# Substitutions in a minibinder against an MpsC domain protein

The target is the Na+-translocating membrane potential-generating system MpsC domain-containing protein from Planctomycetia.

Target sequence, possibly one domain of the protein: MVVVRLQGVLTGAEQHLVASLPADKGRDLLKQVRTHLIETARPLMEAMIETVTEVKVVSLHHDISTKTAEEILVFTLAAIPLCREPKKR

Starting binder sequence: RRYRVHITVDGDDDDEETEEATVTAPDPAGILIALLAALARALGRRAASGRRWRDRIIISVRVTDDDLQ

This is the structural model for those sequences.
Amino acid sequence: MVVVRLQGVLTGAEQHLVASLPADKGRDLLKQVRTHLIETARPLMEAMIETVTEVKVVSLHHDISTKTAEEILVFTLAAIPLCREPKKR
Amino acid sequence: RRYRVHITVDGDDDDEETEEATVTAPDPAGILIALLAALARALGRRAASGRRWRDRIIISVRVTDDDLQ
């Protein structure tokens, strides 16, 4: 699988959203916004991973911590990508 | 707005690859595009190196605001 850890990716608007609302409302809205951004970019991210690894992406899981603002994306792959160093001879 | 993007690709041993880039973006979409480009470069370098792939690959990306430095 491919695990992507993102730090510092929240916008000023997203940071204001978390700071200005009660914690449970701010968290829920932030997660909705980040979900929309990730799902909009998902086809591009999966295509890029598939091109480089030559393996299909099976699933994407993502979440963001409202405490640390770290966002994690986990792409599961259909197989372990092949090594590109075929030393035959 | 300028952002500094630090990317670390964790390999299967001590052959960790790192990259730093500066991205000018007005909004989150620009940051996401720069992130995708950096991810593609890091994964492409790993694939071209001839090293064996692990069952998991960890990519750490840290973005900092560079406008006020």

Every structure and effect described here comes from computational prediction, and none has been measured.

## Step 1: I59H+V63T

Both positions lie in the binder's third strand. I59 makes backbone hydrogen bonds with target V3 and R5 and rests against V4, while V63 pairs with target Q7 and touches G8.

The variant is predicted to bind more weakly and is dropped. It has no reliable placement on the target. More polar side chains may suit this strand pairing poorly, but neither substitution is tested alone.

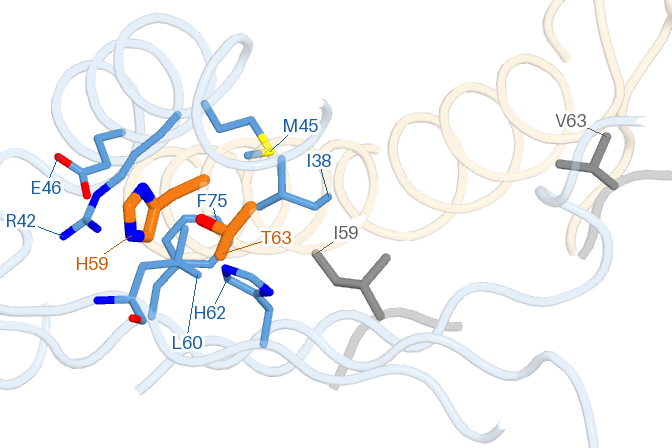
I59H+V63T laid onto the earlier pose, with old side chains in gray, new ones in orange, and target residues, including I38, M45 and F75, in blue. Here and below, any dashes link polar atoms that lie close in one sampled model; the text goes by what most predictions agree on, which may be fewer bonds.

## Step 2: L39Y+V63K

L39, in the binder's first helix, grazes target M48, and binder V63 lies against target Q7 and G8.

Predicted affinity decreases, so the starting sequence remains the working design. The bound arrangement is too uncertain to show whether the bulky tyrosine, the charged lysine or both are responsible.

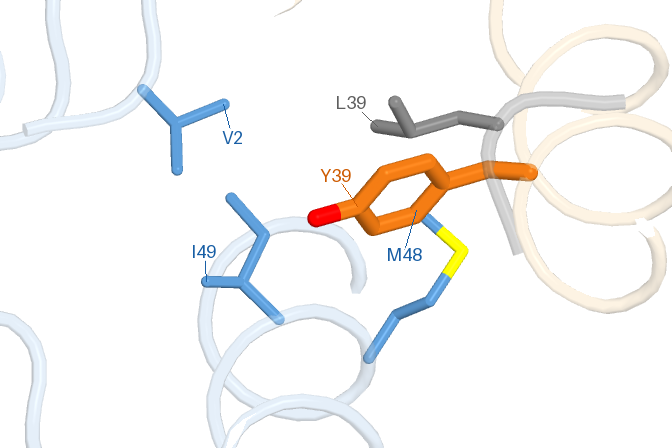
L39Y laid onto the earlier pose, near target V2, M48 and I49.

## Step 3: D12S

D12 sits in a binder loop and has no lasting contact with the target.

Predicted binding is about the same, and the substitution is not kept. Serine makes no steady contact either, which probably explains why removing this charge matters little.

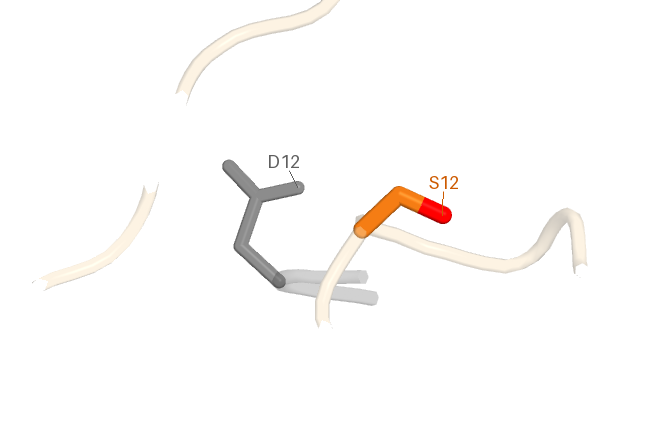
D12S, with no target residue close enough to be drawn.

## Step 4: L43R+G44D

In the binder's helix, L43 leans on target I49 and V52, and G44 just reaches target V52. Both substitutions introduce a charge.

Predicted affinity hardly moves, and the working design stays as it is. Binder R43 still touches target V52, perhaps through the hydrocarbon part of its side chain, while D44 finds no steady partner. The binder shifts: its L39 gains target V52, its L32 and L35 lose target A41 and L6, and its W53 loses a hydrogen bond to the backbone of target L82.

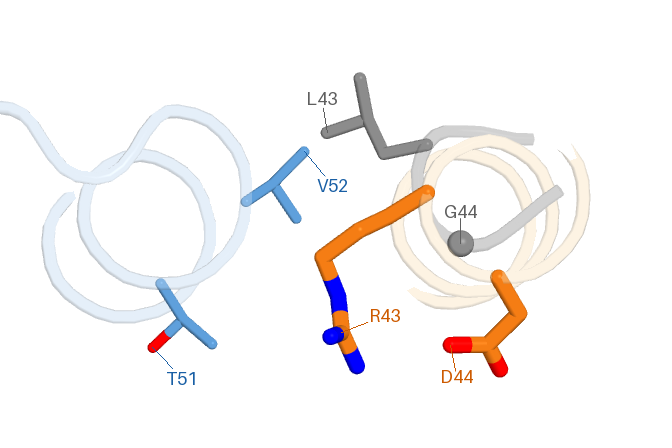
L43R+G44D near target T51 and V52, with the old binder laid onto the new pose.

## Step 5: A40L+V61D

A40 in the binder's helix touches target M48. V61 in its strand forms backbone hydrogen bonds with target R5 and Q7 and sits against L6.

This pair gives a poorer predicted binder and is set aside. No dependable complex emerges. A carboxylate beside a leucine is a plausible cause, since burying a charge strips it of water, though the larger residue at binder position 40 could contribute.

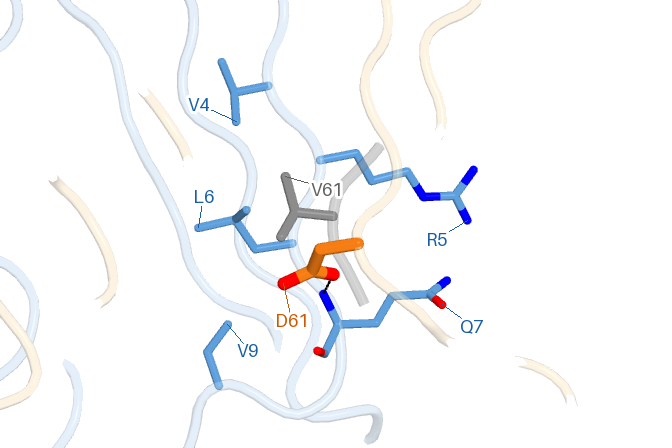
V61D beside target V4, R5, L6, Q7 and V9.

## Step 6: V61R

Binder V61, the neighbour of target L6, now becomes arginine with no other change.

The substitution is predicted to impair binding, so valine stays. The binder's position on the target is again uncertain. A long, charged side chain probably fits badly where a compact hydrophobic one lies between the partners.

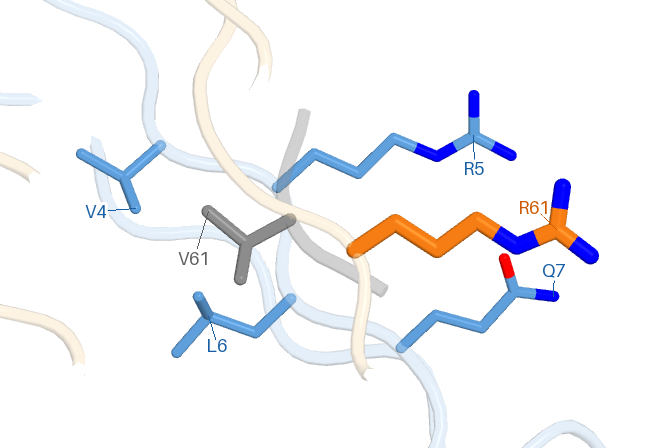
V61R beside target V4, R5, L6 and Q7.

## Step 7: L39V+A40M

These adjacent residues of the binder's helix both meet target M48, L39 only lightly.

The variant is predicted to bind about as well as the working design and is not adopted. Binder M40 reaches target M48 and I49, while V39 has no steady contact. Binder L32 and L36 lose target A41 and M48, respectively. The gains and losses may cancel, and position 40 appears to have room for a flexible side chain, at least beside a smaller residue 39.

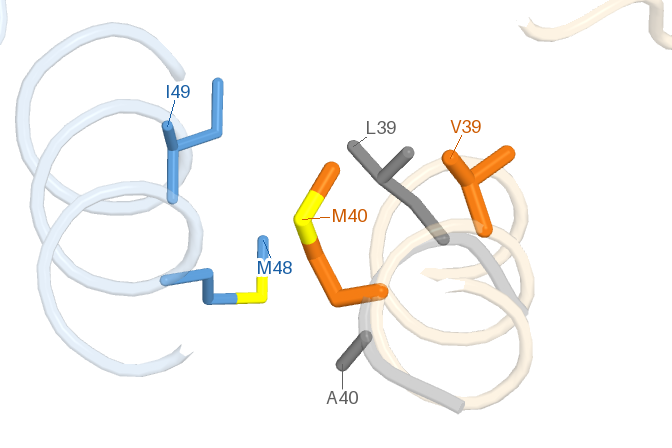
L39V+A40M near target M48 and I49.

## Step 8: W53F

W53, in a binder loop, lies against target P81, L82 and C83 and donates a hydrogen bond to the L82 backbone.

Predicted affinity is essentially unchanged, and tryptophan is retained. Phenylalanine keeps target P81 and L82 but gives up C83 and the hydrogen bond. A smaller aromatic ring seems to supply most of what this site needs.

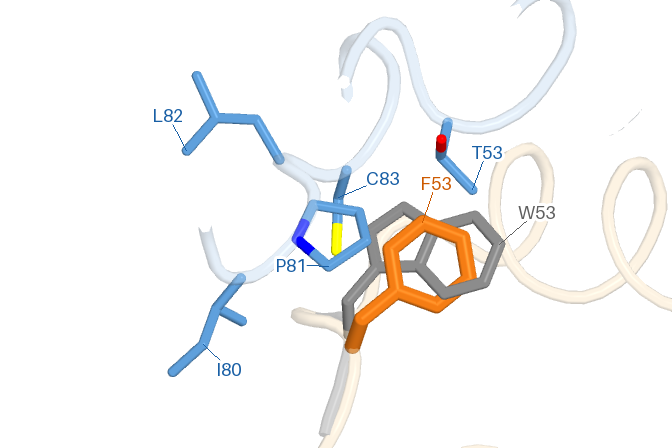
W53F with target T53, I80, P81, L82 and C83.

## Step 9: I57W+R62S

In the binder's strand, I57 pairs its backbone with target M1 and V3 and nestles against V2. Binder R62 only brushes target Q7.

The result is a poorer predicted binder with no well-defined docking, and it is discarded. Tryptophan may be too large to let the strands meet, although the loss of arginine cannot be excluded as a cause.

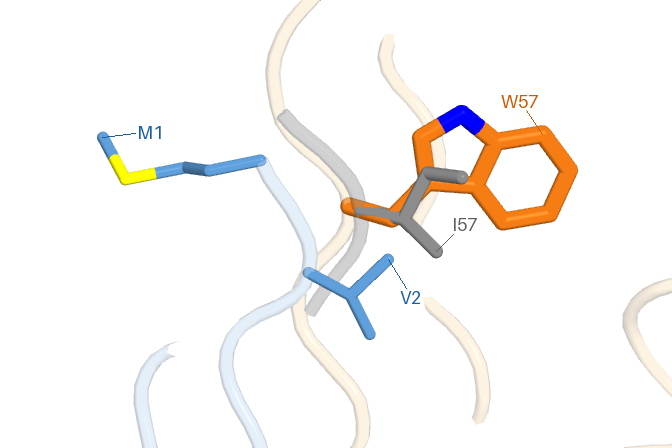
I57W beside target M1 and V2.

## Step 10: S60D

S60 lies between I59 and V61 in the binder's strand and makes only glancing contact with target R5.

This variant is predicted to bind more tightly and becomes the working design. Binder D60 forms a salt bridge with target R5. Side chains alternate between the faces of a strand, so position 60 can plausibly hold a charge away from the hydrophobic packing of its neighbours. That charge pairing is the likeliest reason for the gain. Packing also adjusts: binder L32, I58 and I59 gain target I38, V3 and V2, respectively, while binder L35 and L36 lose target L6 and M48.

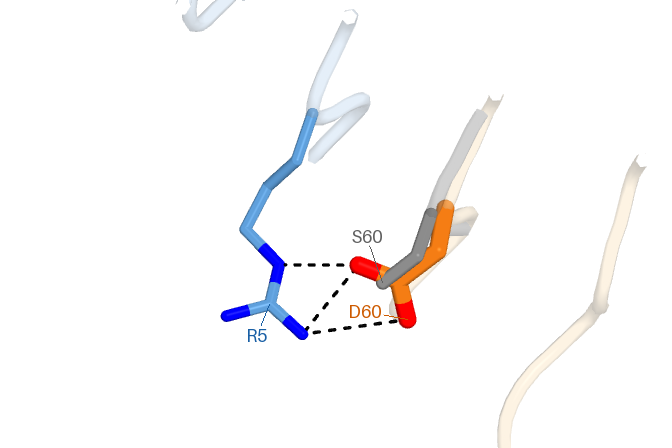
S60D beside target R5.

## Step 11: A40L+I59K

Binder A40 touches target M48. Binder I59 now rests against target V2 and V4, with its backbone bonded to V3 and R5.

Predicted affinity decreases sharply, and neither substitution is kept. The variant cannot be placed with confidence. Lysine among the target's valines is the stronger suspect, given that methionine is tolerated at binder position 40 in step 7, but branched leucine need not behave like methionine.

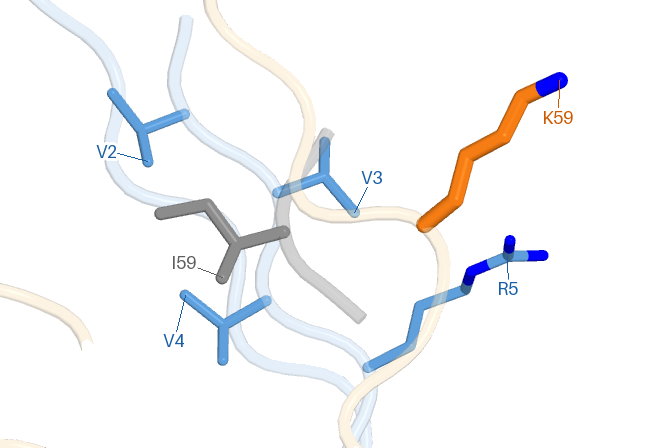
I59K laid onto the earlier pose, beside target V2, V3, V4 and R5.

## Step 12: P26R+P28A

P26 is in a binder loop, without a steady target partner. P28, in the helix that follows, touches target T11.

Together the substitutions are predicted to improve binding, and both join S60D in the working design. The contacts do not explain why. Binder R26 has no lasting contact, A28 only skims target T11, E14, R34 and L37, and binder L32 loses target I38 and A41. Proline restricts the backbone, so its removal may let the helix settle differently, but neither substitution can be credited alone.

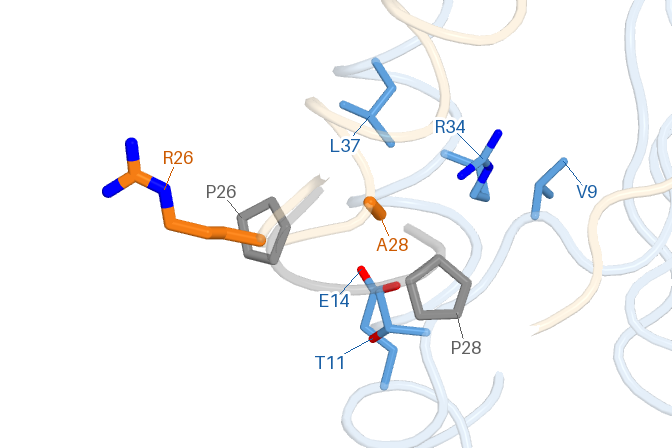
P26R+P28A near target V9, T11, E14, R34 and L37, with the old binder laid onto the new pose.

## Step 13: A37R

A37 belongs to the binder's helix but does not consistently touch the target.

There is no appreciable change in predicted affinity, and alanine stays. Arginine also finds no steady partner, which suggests that this position faces away from the interface.

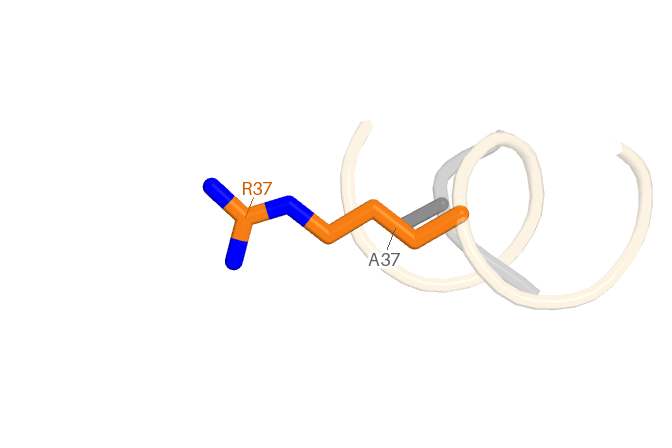
A37R, with no target residue near enough to be shown.

## Step 14: I59V

Binder I59 sits against target V4 and pairs with V3 and R5. Valine shortens its side chain by one carbon.

The variant is an equally good predicted binder, or nearly so, and the working design keeps isoleucine. Valine preserves both the packing and the backbone hydrogen bonds, probably because it too is hydrophobic, β-branched and well suited to a strand.

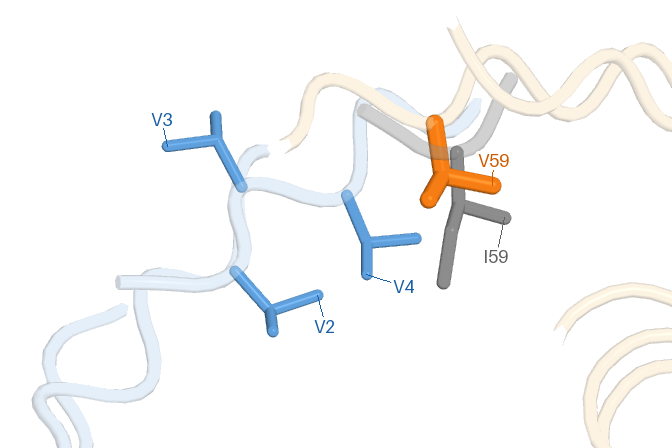
I59V beside target V2, V3 and V4.

## Step 15: V61D

Aspartate replaces binder V61, this time alone. The valine still touches target L6 and pairs with R5 and Q7.

The variant is predicted to bind far more weakly and is rejected. It has no trustworthy bound pose. V61D is thus harmful without A40L, at least in this background. Since arginine also lowers predicted affinity here, the site probably needs hydrophobic packing and disfavors either charge. The contrast with S60D is instructive: the same side chain, moved one place along a strand, points to the opposite face.

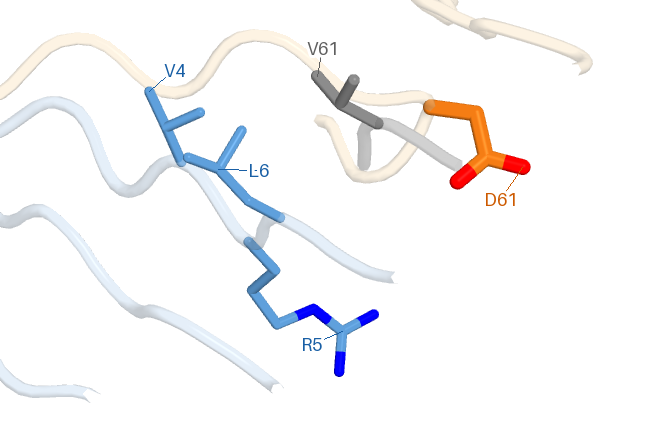
V61D laid onto the earlier pose, beside target V4, R5 and L6.

## Step 16: L43M+I57V

Binder L43 now contacts target M48 and V52. Binder I57 touches target V2 and pairs with M1 and V3.

Predicted affinity decreases greatly, and the pair is dropped. Binder M43 keeps only target V52, while V57 retains the contacts of isoleucine. Elsewhere, binder I58 loses target V3 and binder L32 gains target A41. Looser packing at both substituted sites is possible, but these modest changes do not account well for so large an effect.

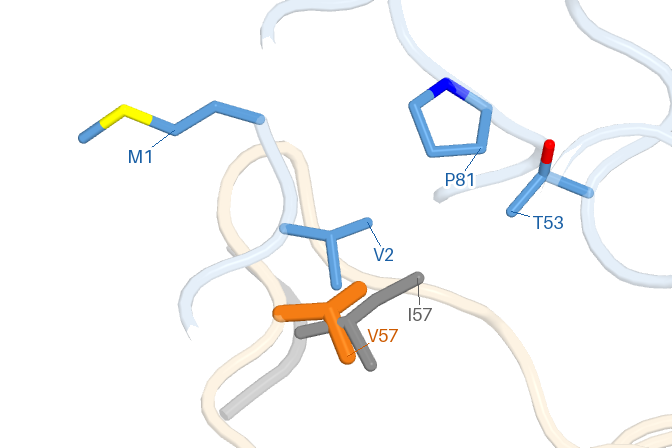
I57V with target M1, V2, T53 and P81.

## Step 17: L43M+I59V

The same replacement of binder L43, which lies against target M48 and V52, now accompanies the shortening of binder I59 beside target V4.

The combination is predicted to impair binding and is not carried forward. Binder M43 touches target I49 and V52, and V59 keeps its strand contacts. Binder L32 and L39 gain target I38 and V4. Because I59V alone is neutral, L43M is the likely cause, by itself or in combination. Both M43 variants lose that position's contact with target M48, which may matter in this background, although the earlier design tolerates L43R+G44D without it.

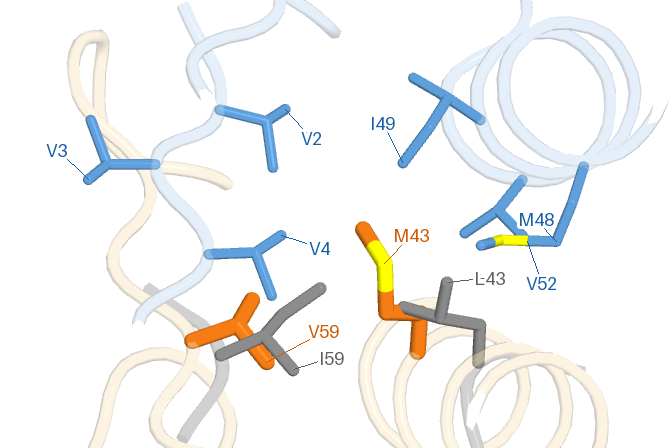
L43M+I59V with target V2, V3, V4, M48, I49 and V52.

## Step 18: L39V+D60N

Binder L39 now sits firmly against target M48, and binder D60 forms the salt bridge with target R5.

This variant is predicted to bind more weakly, leaving the working design in place. Binder N60 makes a hydrogen bond to target R5 in place of the salt bridge, and V39 moves to target V4. Binder A28, L32 and I33 gain target L37, I38 and A41, but binder I57, I58 and I59 lose their packing against target V2, V3 and V4. Losing the charge pair is an explanation consistent with step 10, though the shorter residue 39 may share the responsibility.

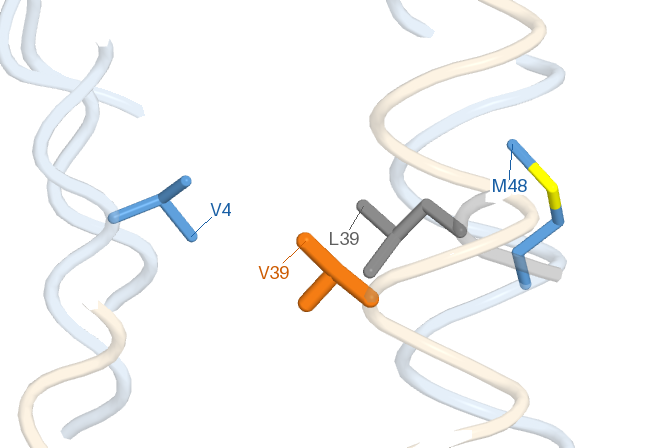
L39V near target V4 and M48.

## The final design and what the target wants

The best design carries P26R+P28A+S60D. It is a far better predicted binder than the start, and its interface is modelled with moderate confidence.

Final sequence: RRYRVHITVDGDDDDEETEEATVTARDAAGILIALLAALARALGRRAASGRRWRDRIIIDVRVTDDDLQ

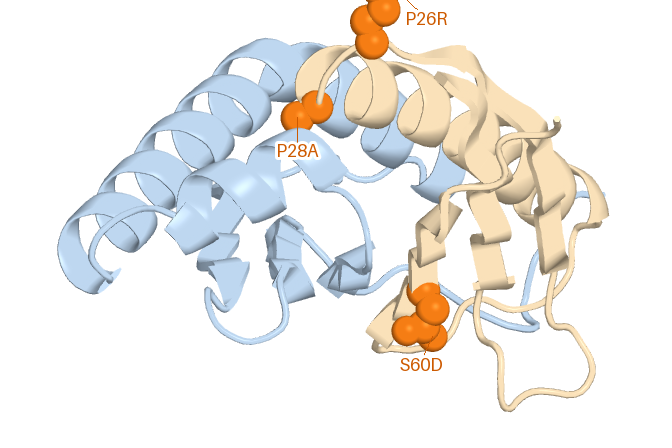
The whole final complex, with the target in pale blue, the binder in pale orange, and the side chains of P26R, P28A and S60D as orange spheres.

Above all, the predictions favor a binder strand that pairs with the target's first strand, from M1 to Q7, through the backbones of binder residues 55, 57, 59, 61 and 63. Branched hydrophobic side chains suit its centre: isoleucine at 57, isoleucine or valine at 59, and valine at 61. On the other face, aspartate at 60 complements target R5.

The binder's helix covers target L37, M45, M48 and V52 with the nonpolar binder residues L32, L36, L39, A40, L43 and A47, and leucine appears preferable to methionine at 43. Replacing the prolines at binder positions 26 and 28 together is favored, for reasons the contacts leave open. At binder position 53, either tryptophan or phenylalanine serves against target P81 and L82.

The predictions argue most clearly against a charge at binder position 61. With less certainty, because the substitutions come in pairs, they also disfavor polar or charged residues at 59 and 63 and a change of size at 57.